# Recognition of a bacterial DUF6922 protein by a nanobody

The target is a bacterial protein containing a DUF6922 domain, and the sequence used here may represent just one domain of it. The binding site is largely helical. It joins an internal helix and the loop before it to the helix that ends the chain, and it mixes aromatic and aliphatic side chains with polar groups.

Target sequence: MNNASQIILYNIFMTLPLFVAQYFWGDNLQEINLEKHAKYIAQTLLERGDTEALNWLFSVFPKQVIKKNLPDLKMSKKSTHFWKIYLS

Starting nanobody (VHH) sequence: QLQLQESGPGLVKPSETLSLTCTVSGGSINFIFIILSWIRQPPGKGLEWIGHIHSNGNAEYNPSLKNRVTISVDTSKNQFSLKLSSVTAADTAVYYCAREDFFRPDDYSRGQGTLVTVSS

This is the structural model for those sequences.
Amino acid sequence: MNNASQIILYNIFMTLPLFVAQYFWGDNLQEINLEKHAKYIAQTLLERGDTEALNWLFSVFPKQVIKKNLPDLKMSKKSTHFWKIYLS
Amino acid sequence: QLQLQESGPGLVKPSETLSLTCTVSGGSINFIFIILSWIRQPPGKGLEWIGHIHSNGNAEYNPSLKNRVTISVDTSKNQFSLKLSSVTAADTAVYYCAREDFFRPDDYSRGQGTLVTVSS
């Protein structure tokens, strides 16, 4: 697991920390990254993420960007309302 | 384990400000998912949601009350408060505070309530 080529692969494909990646079961983690999948990552974590994953999300995206894009995220109405108030 | 206790004056004069504090013990209110609410029940009527506040201070209020209500939170004291201005007899009610976890709806705690009477 921890040879040099495995460490390099983790660095290249680990735009998602391991404690974040756990929420993306069924996805190809080698293909998922912040540049291509920002909305998908945000909506998944806002809907299902724990505190640590959400703190990471807010460390990589400005809260105002998330707030502006909330209507475009595919998540429950209950979650959308929660974050609308929390991020207001 | 987790307990909420309302405190404040039980009698308030018309036109003055009703002020209540909720003290939370047995668990912290300083988490992202915690929602802190004020609810009231006037005599012989149903429950009325007053508003709620998140630990970061962002709040939402019942539109019928929003011009007169402020909810505040002090996470260092594990307390949150209600101020309702310009009270009338219609504001006489049992006032309750509540704490809930957004993702664990069974993790809900409510105080026993405190009667506030608005009278001359």

Residues are numbered sequentially along each chain, without an antibody numbering scheme. All structures and outcomes here are model predictions, so experiments might show different effects on binding.

At the start, the nanobody's CDR1 loop lays I32, F33 and I35 against a patch that includes target L54, F82, W83 and Y86. CDR2 meets the terminal helix through H54, N56, N58 and E60. In CDR3, F102 rests on target K78, S79 and F82, while F103 lies against target E47. Each round makes one edit to the parent, the best design so far, and is judged against it.

## Round 1: N58Y

N58Y, in CDR2, ranks far worse than the parent. The asparagine hydrogen-bonds to the backbone of target I85 and Y86, whereas the tyrosine variant cannot be placed on the target with confidence. The last turn of a helix exposes carbonyls that a short amide can reach, and a bulky phenol probably cannot reproduce that geometry.

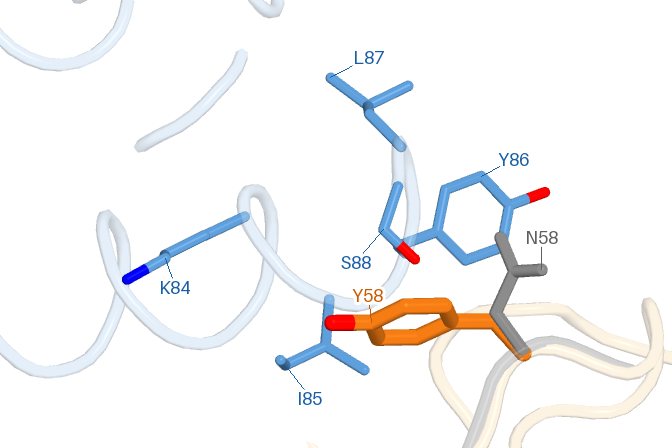
N58Y laid onto the parent's pose near target I85, Y86 and S88, with the old side chain gray, the new one orange and target residues blue. In every panel, a dashed line is a polar contact in that particular model; a bond that most other predictions lack is treated as absent in the text.

## Round 2: N58M

With N58M the design ranks worse. Its pose is uncertain, so no new contacts can be assigned. Methionine is flexible, but its side chain has no donor to replace the asparagine's hydrogen bonds to the target backbone, which may account for the decline.

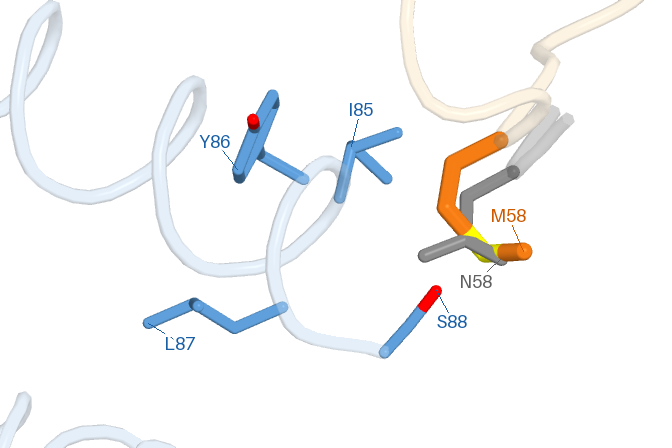
N58M beside target I85, Y86, L87 and S88.

## Round 3: N58H

The N58H variant also ranks worse, and N58 stays. No dependable pose shows whether the bonds to target I85 and Y86 survive. Since histidine can donate a hydrogen bond, the result suggests that the reach and direction of the donor matter too.

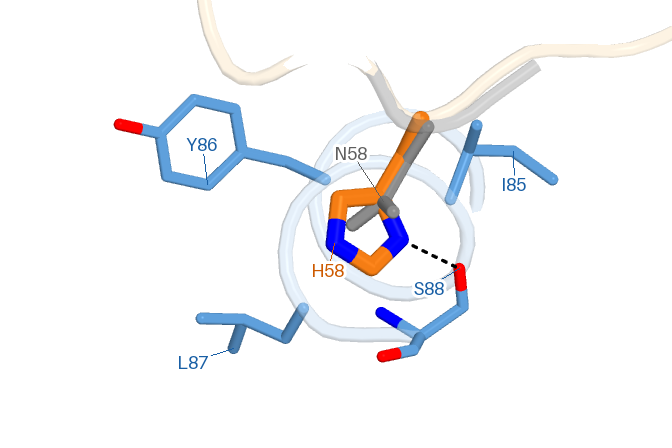
N58H with the target's terminal residues, I85 to S88.

## Round 4: F102V

In CDR3, F102V ranks about level with the parent and is not adopted. Phenylalanine lies against target K78, S79 and F82. Valine retains K78 and F82 and adds a backbone hydrogen bond with K78. Nearby, binder F103 picks up contacts with K78, S79 and F82, while binder I35 loses F82. The neighbouring ring seems to make up for the smaller side chain.

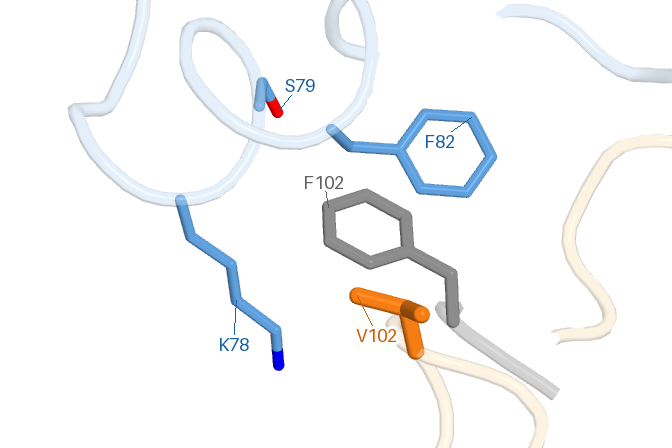
F102V beside target K78, S79 and F82.

## Round 5: F33L

F33L, in CDR1, ranks better and becomes the parent. Leucine keeps the phenylalanine's contacts with target L54, F82 and W83 and gives up the one with D50. Next to it, binder I32 now reaches target L54 and F58. A smaller hydrophobic residue may allow the loop to settle more closely between the helices, so part of the benefit could come through its neighbour.

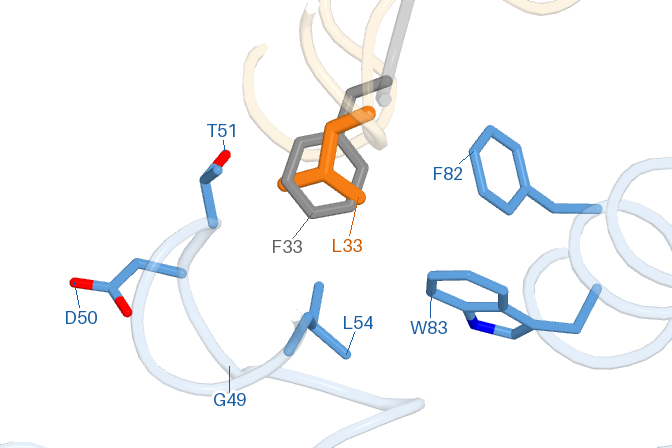
F33L among target D50, L54, F82 and W83.

## Round 6: F102T

The CDR3 edit F102T ranks far worse. The ring's fit against target K78, S79 and F82 gives way to a complex too uncertain to interpret. Threonine is close in shape to valine, which is tolerated in the earlier parent, so exchanging a methyl for a hydroxyl at this nonpolar contact is a likely cause.

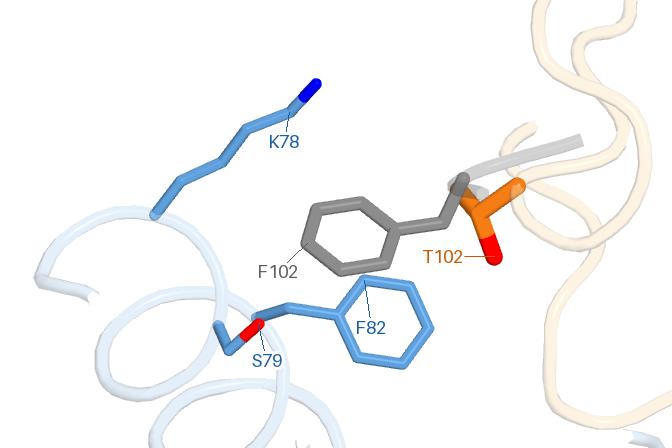
F102T superimposed on the parent's pose, with target K78, S79 and F82.

## Round 7: L33W

Enlarging the CDR1 leucine through L33W gives a design that ranks worse. Tryptophan keeps target F82 but exchanges L54 and W83 for E47 and R48, and the nanobody shifts. Binder N30 gains hydrogen bonds to target T51, while binder I32, I35 and H54 lose target F58, F82 and I85, respectively. The indole appears too large for the leucine's place, and the new polar bonds apparently do not repay the lost packing.

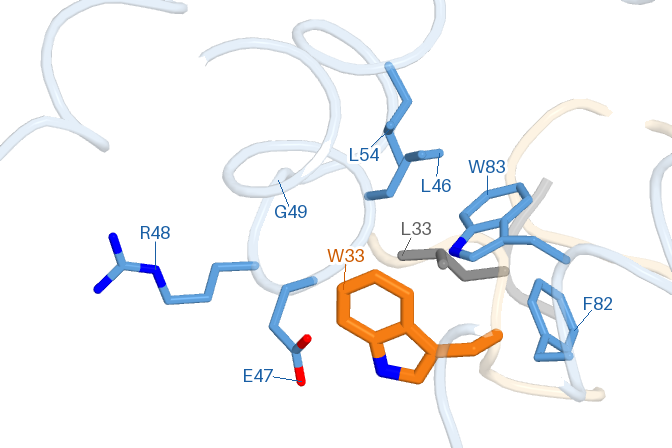
L33W with target E47, R48, L54, F82 and W83.

## Round 8: F102N

F102N ranks far worse than the parent. The variant has no reliable placement to compare with the phenylalanine's. A small amide is probably a poor partner for the ring of target F82 and the hydrocarbon stem of K78.

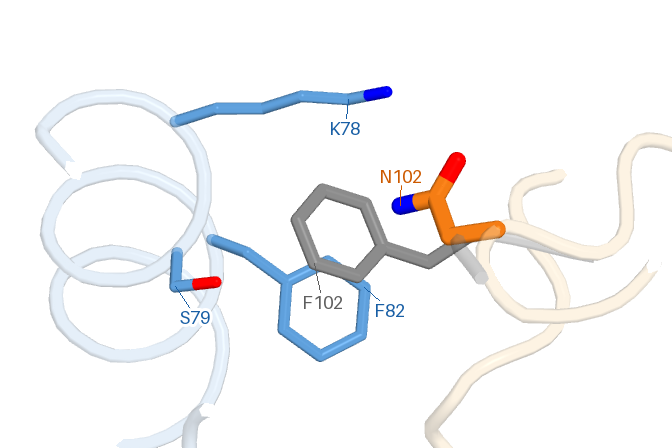
F102N overlaid on the parent's pose beside target K78, S79 and F82.

## Round 9: I32F

With I32F in CDR1, the nanobody ranks far worse. Isoleucine bridges the helices, touching target T51, L54 and F58 on one and W83 and Y86 on the other. The phenylalanine variant yields no trustworthy pose. Both residues are hydrophobic, so the difficulty is more likely the fit of a broad, rigid ring in a closely surrounded position.

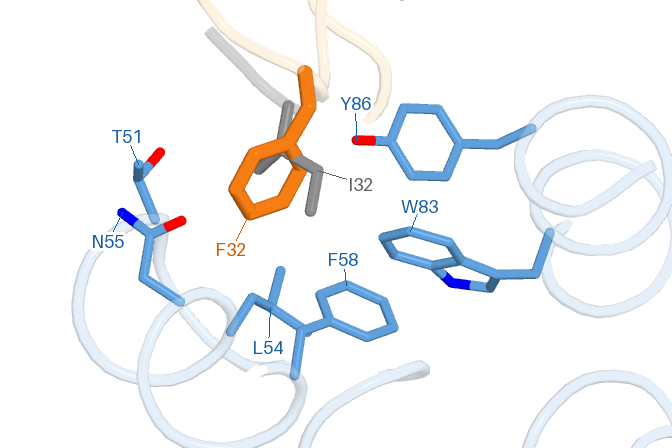
I32F among target T51, L54, F58, W83 and Y86.

## Round 10: F103V

F103V, in CDR3, ranks better and is carried forward with F33L. In the parent, the ring leans on target E47 and R48, whereas valine only grazes E47 and G49. The contacts do not explain the gain. One possibility is that a large nonpolar group beside charged residues costs more than it contributes.

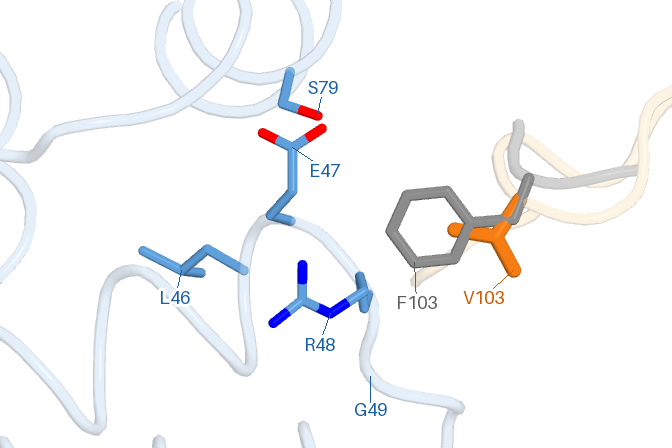
F103V near target E47, R48 and G49.

## Round 11: E60N

The CDR2 edit E60N ranks far worse than the new parent. Glutamate hydrogen-bonds to target H81 and lies along H81 and I85, but with asparagine the nanobody's position is unresolved. The edit both shortens the side chain and removes its charge, and either change could compromise the pairing with histidine.

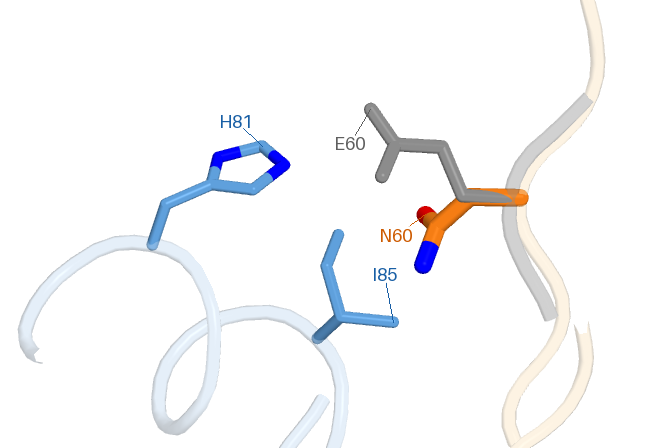
E60N laid onto the parent's pose, with target H81 and I85.

## Round 12: I32M

I32M ranks worse, so CDR1 keeps its isoleucine. Methionine preserves contact with target L54, F58, W83 and Y86 but loses T51. Its flexible chain may adapt where phenylalanine cannot, yet fill the space less snugly than a branched residue and pay more for being held still.

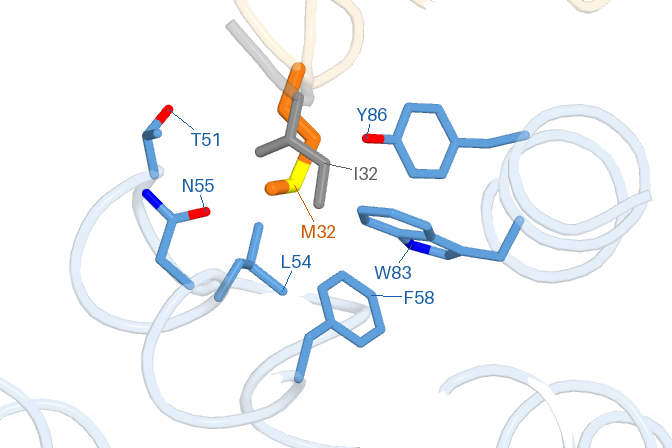
I32M surrounded by target T51, L54, F58, W83 and Y86.

## Round 13: F102S

Cutting back the CDR3 ring with F102S produces a variant that ranks far worse. Its arrangement on the target is too doubtful to give contacts. Serine offers little to cover target K78, S79 and F82, and together with threonine and asparagine it points to a need for nonpolar surface here.

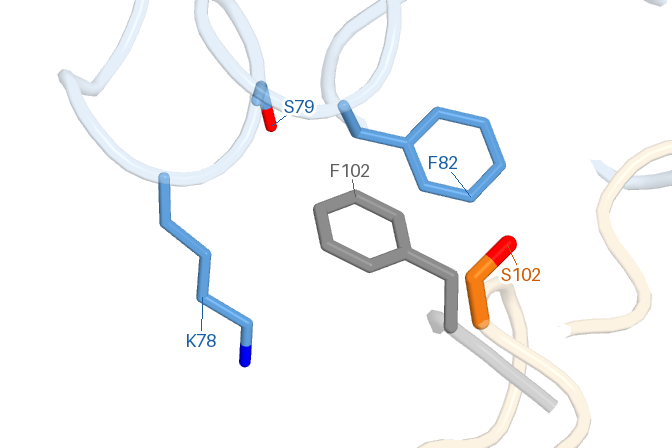
F102S placed on the parent's pose near target K78, S79 and F82.

## Round 14: F31N

F31N, in CDR1, ranks better and joins F33L and F103V in the parent. Phenylalanine only brushes target T51, while asparagine sits against it and forms a hydrogen bond. The likely advantage is that a little-used hydrophobic ring is replaced by a group suited to a polar partner.

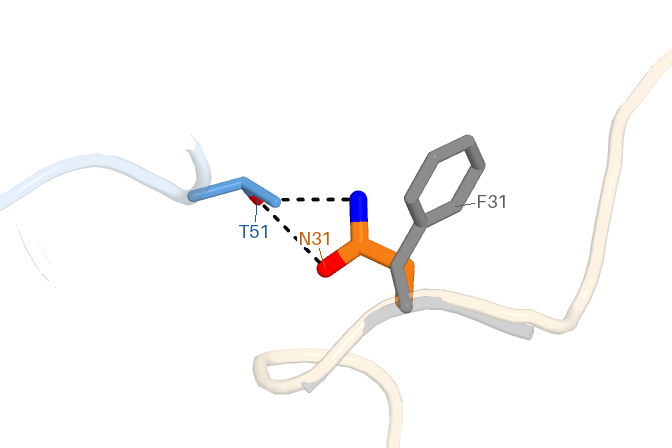
F31N beside target T51.

## Round 15: F102W

With F102W in CDR3, the design ranks worse. Tryptophan meets target K78, S79 and F82, just as phenylalanine does, so the contacts offer no explanation. The larger ring may simply be harder to accommodate.

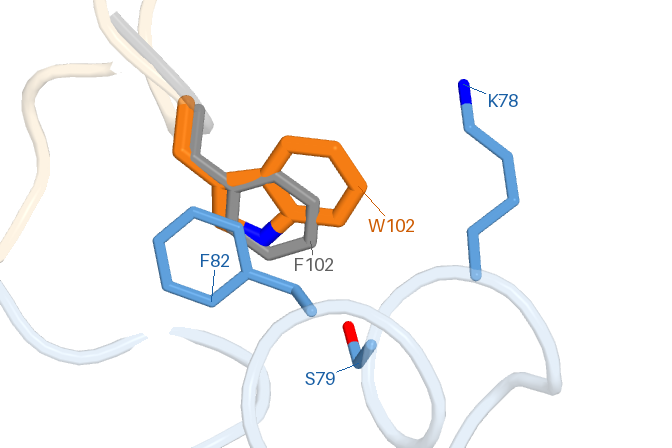
F102W with target K78, S79 and F82.

## Round 16: H54N

H54N, in CDR2, ranks worse than the parent. Histidine spans target F82, I85 and Y86, and asparagine retains only Y86. Binder N58 gains contact with target I85 and a hydrogen bond to S88, while binder E60 loses I85. The imidazole seems to serve as a flat packing surface that the smaller amide cannot supply.

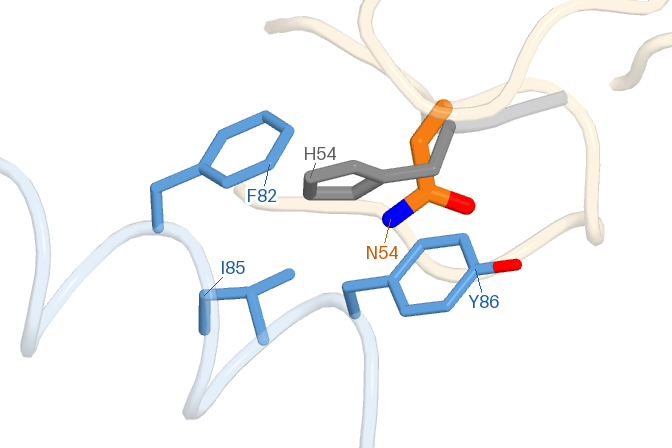
H54N next to target F82, I85 and Y86.

## Round 17: F102Y

F102Y leaves the ranking essentially unchanged, and the parent keeps F102. Tyrosine preserves the packing against target K78, S79 and F82 and adds hydrogen bonds to the backbone and side chain of S79. Polar groups must give up water to bond with each other, which may be why these additions bring no clear gain.

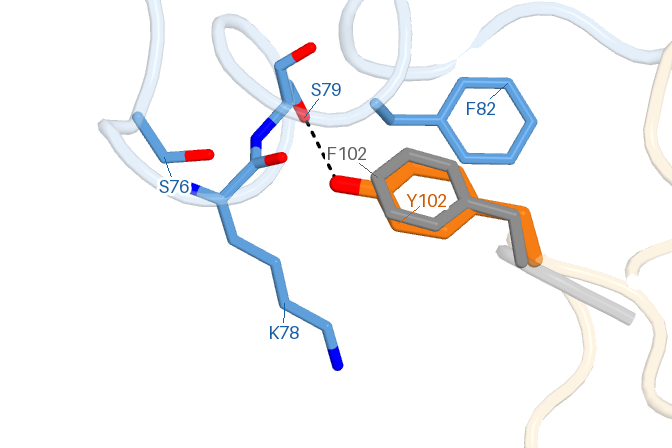
F102Y near target S76, K78, S79 and F82.

## Round 18: N58D

The N58D variant ranks far worse. Where the CDR2 asparagine hydrogen-bonds to the backbone of target I85 and Y86, aspartate makes only glancing contact with I85, Y86 and S88. The side chains are almost the same shape, so the probable cause is the loss of the amide donor, perhaps compounded by a negative charge near the helix's exposed carbonyls.

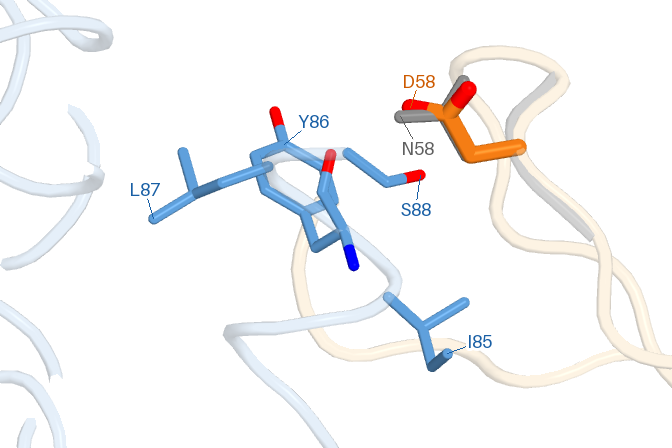
N58D alongside target I85, Y86, L87 and S88.

## Round 19: L33E

L33E, in CDR1, ranks far worse and is set aside. In the current parent, leucine contacts target D50, L54 and W83. No convincing pose emerges for glutamate. A carboxylate in this place would presumably be partly buried against nonpolar residues and repelled by D50.

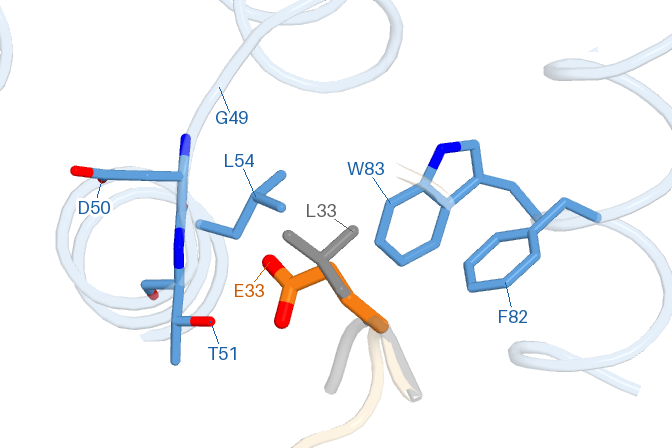
L33E overlaid on the parent's pose among target D50, L54, F82 and W83.

## The design with F31N, F33L and F103V

The best design overall is the parent formed in round 14, which carries F31N, F33L and F103V. It ranks far better than the start, and its interface is predicted with moderate confidence.

Final sequence: QLQLQESGPGLVKPSETLSLTCTVSGGSINNILIILSWIRQPPGKGLEWIGHIHSNGNAEYNPSLKNRVTISVDTSKNQFSLKLSSVTAADTAVYYCAREDFVRPDDYSRGQGTLVTVSS

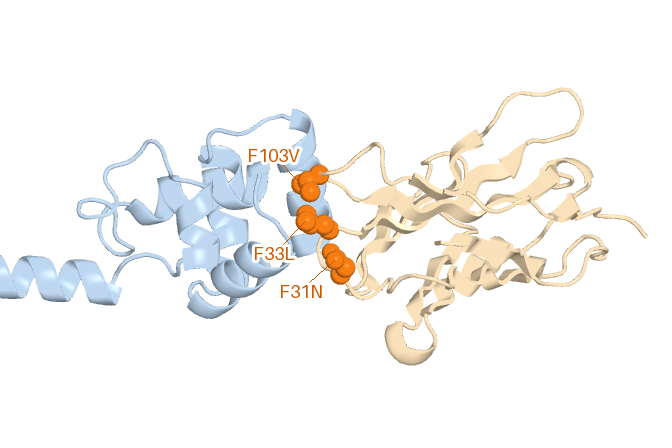
The whole final complex, with the target pale blue, the binder pale orange and the side chains that differ from the start as orange spheres.

## What this target wants from a binder

Against the hydrophobic patch around target L54, F58, W83 and Y86, the predictions favor branched aliphatic residues, with isoleucine at binder position 32 and leucine at 33. Aromatic rings rank worse at both, as do methionine at 32 and glutamate at 33. At the margins, smaller residues are preferred to phenylalanine: asparagine at 31, which bonds to target T51, and valine at 103, which hardly engages the target.

Along the terminal helix, the predictions favor keeping CDR2 intact. Binder N58 presents an amide to the backbone of target I85 and Y86, binder E60 reaches target H81, and binder H54 lays its ring across target F82, I85 and Y86. Every replacement tried at these positions ranks worse or far worse. Binder I35 and N56 also contact this helix, but their preferences are untested.

Over target K78, S79 and F82, binder position 102 is best served by a largely nonpolar side chain. Phenylalanine, tyrosine and, in the starting background, valine rank about alike, while tryptophan ranks worse and small polar residues far worse. Across the site, the predictions argue against crowding the hydrophobic centre, putting small polar or charged groups on its packing surfaces, and trading close packing for extra hydrogen bonds.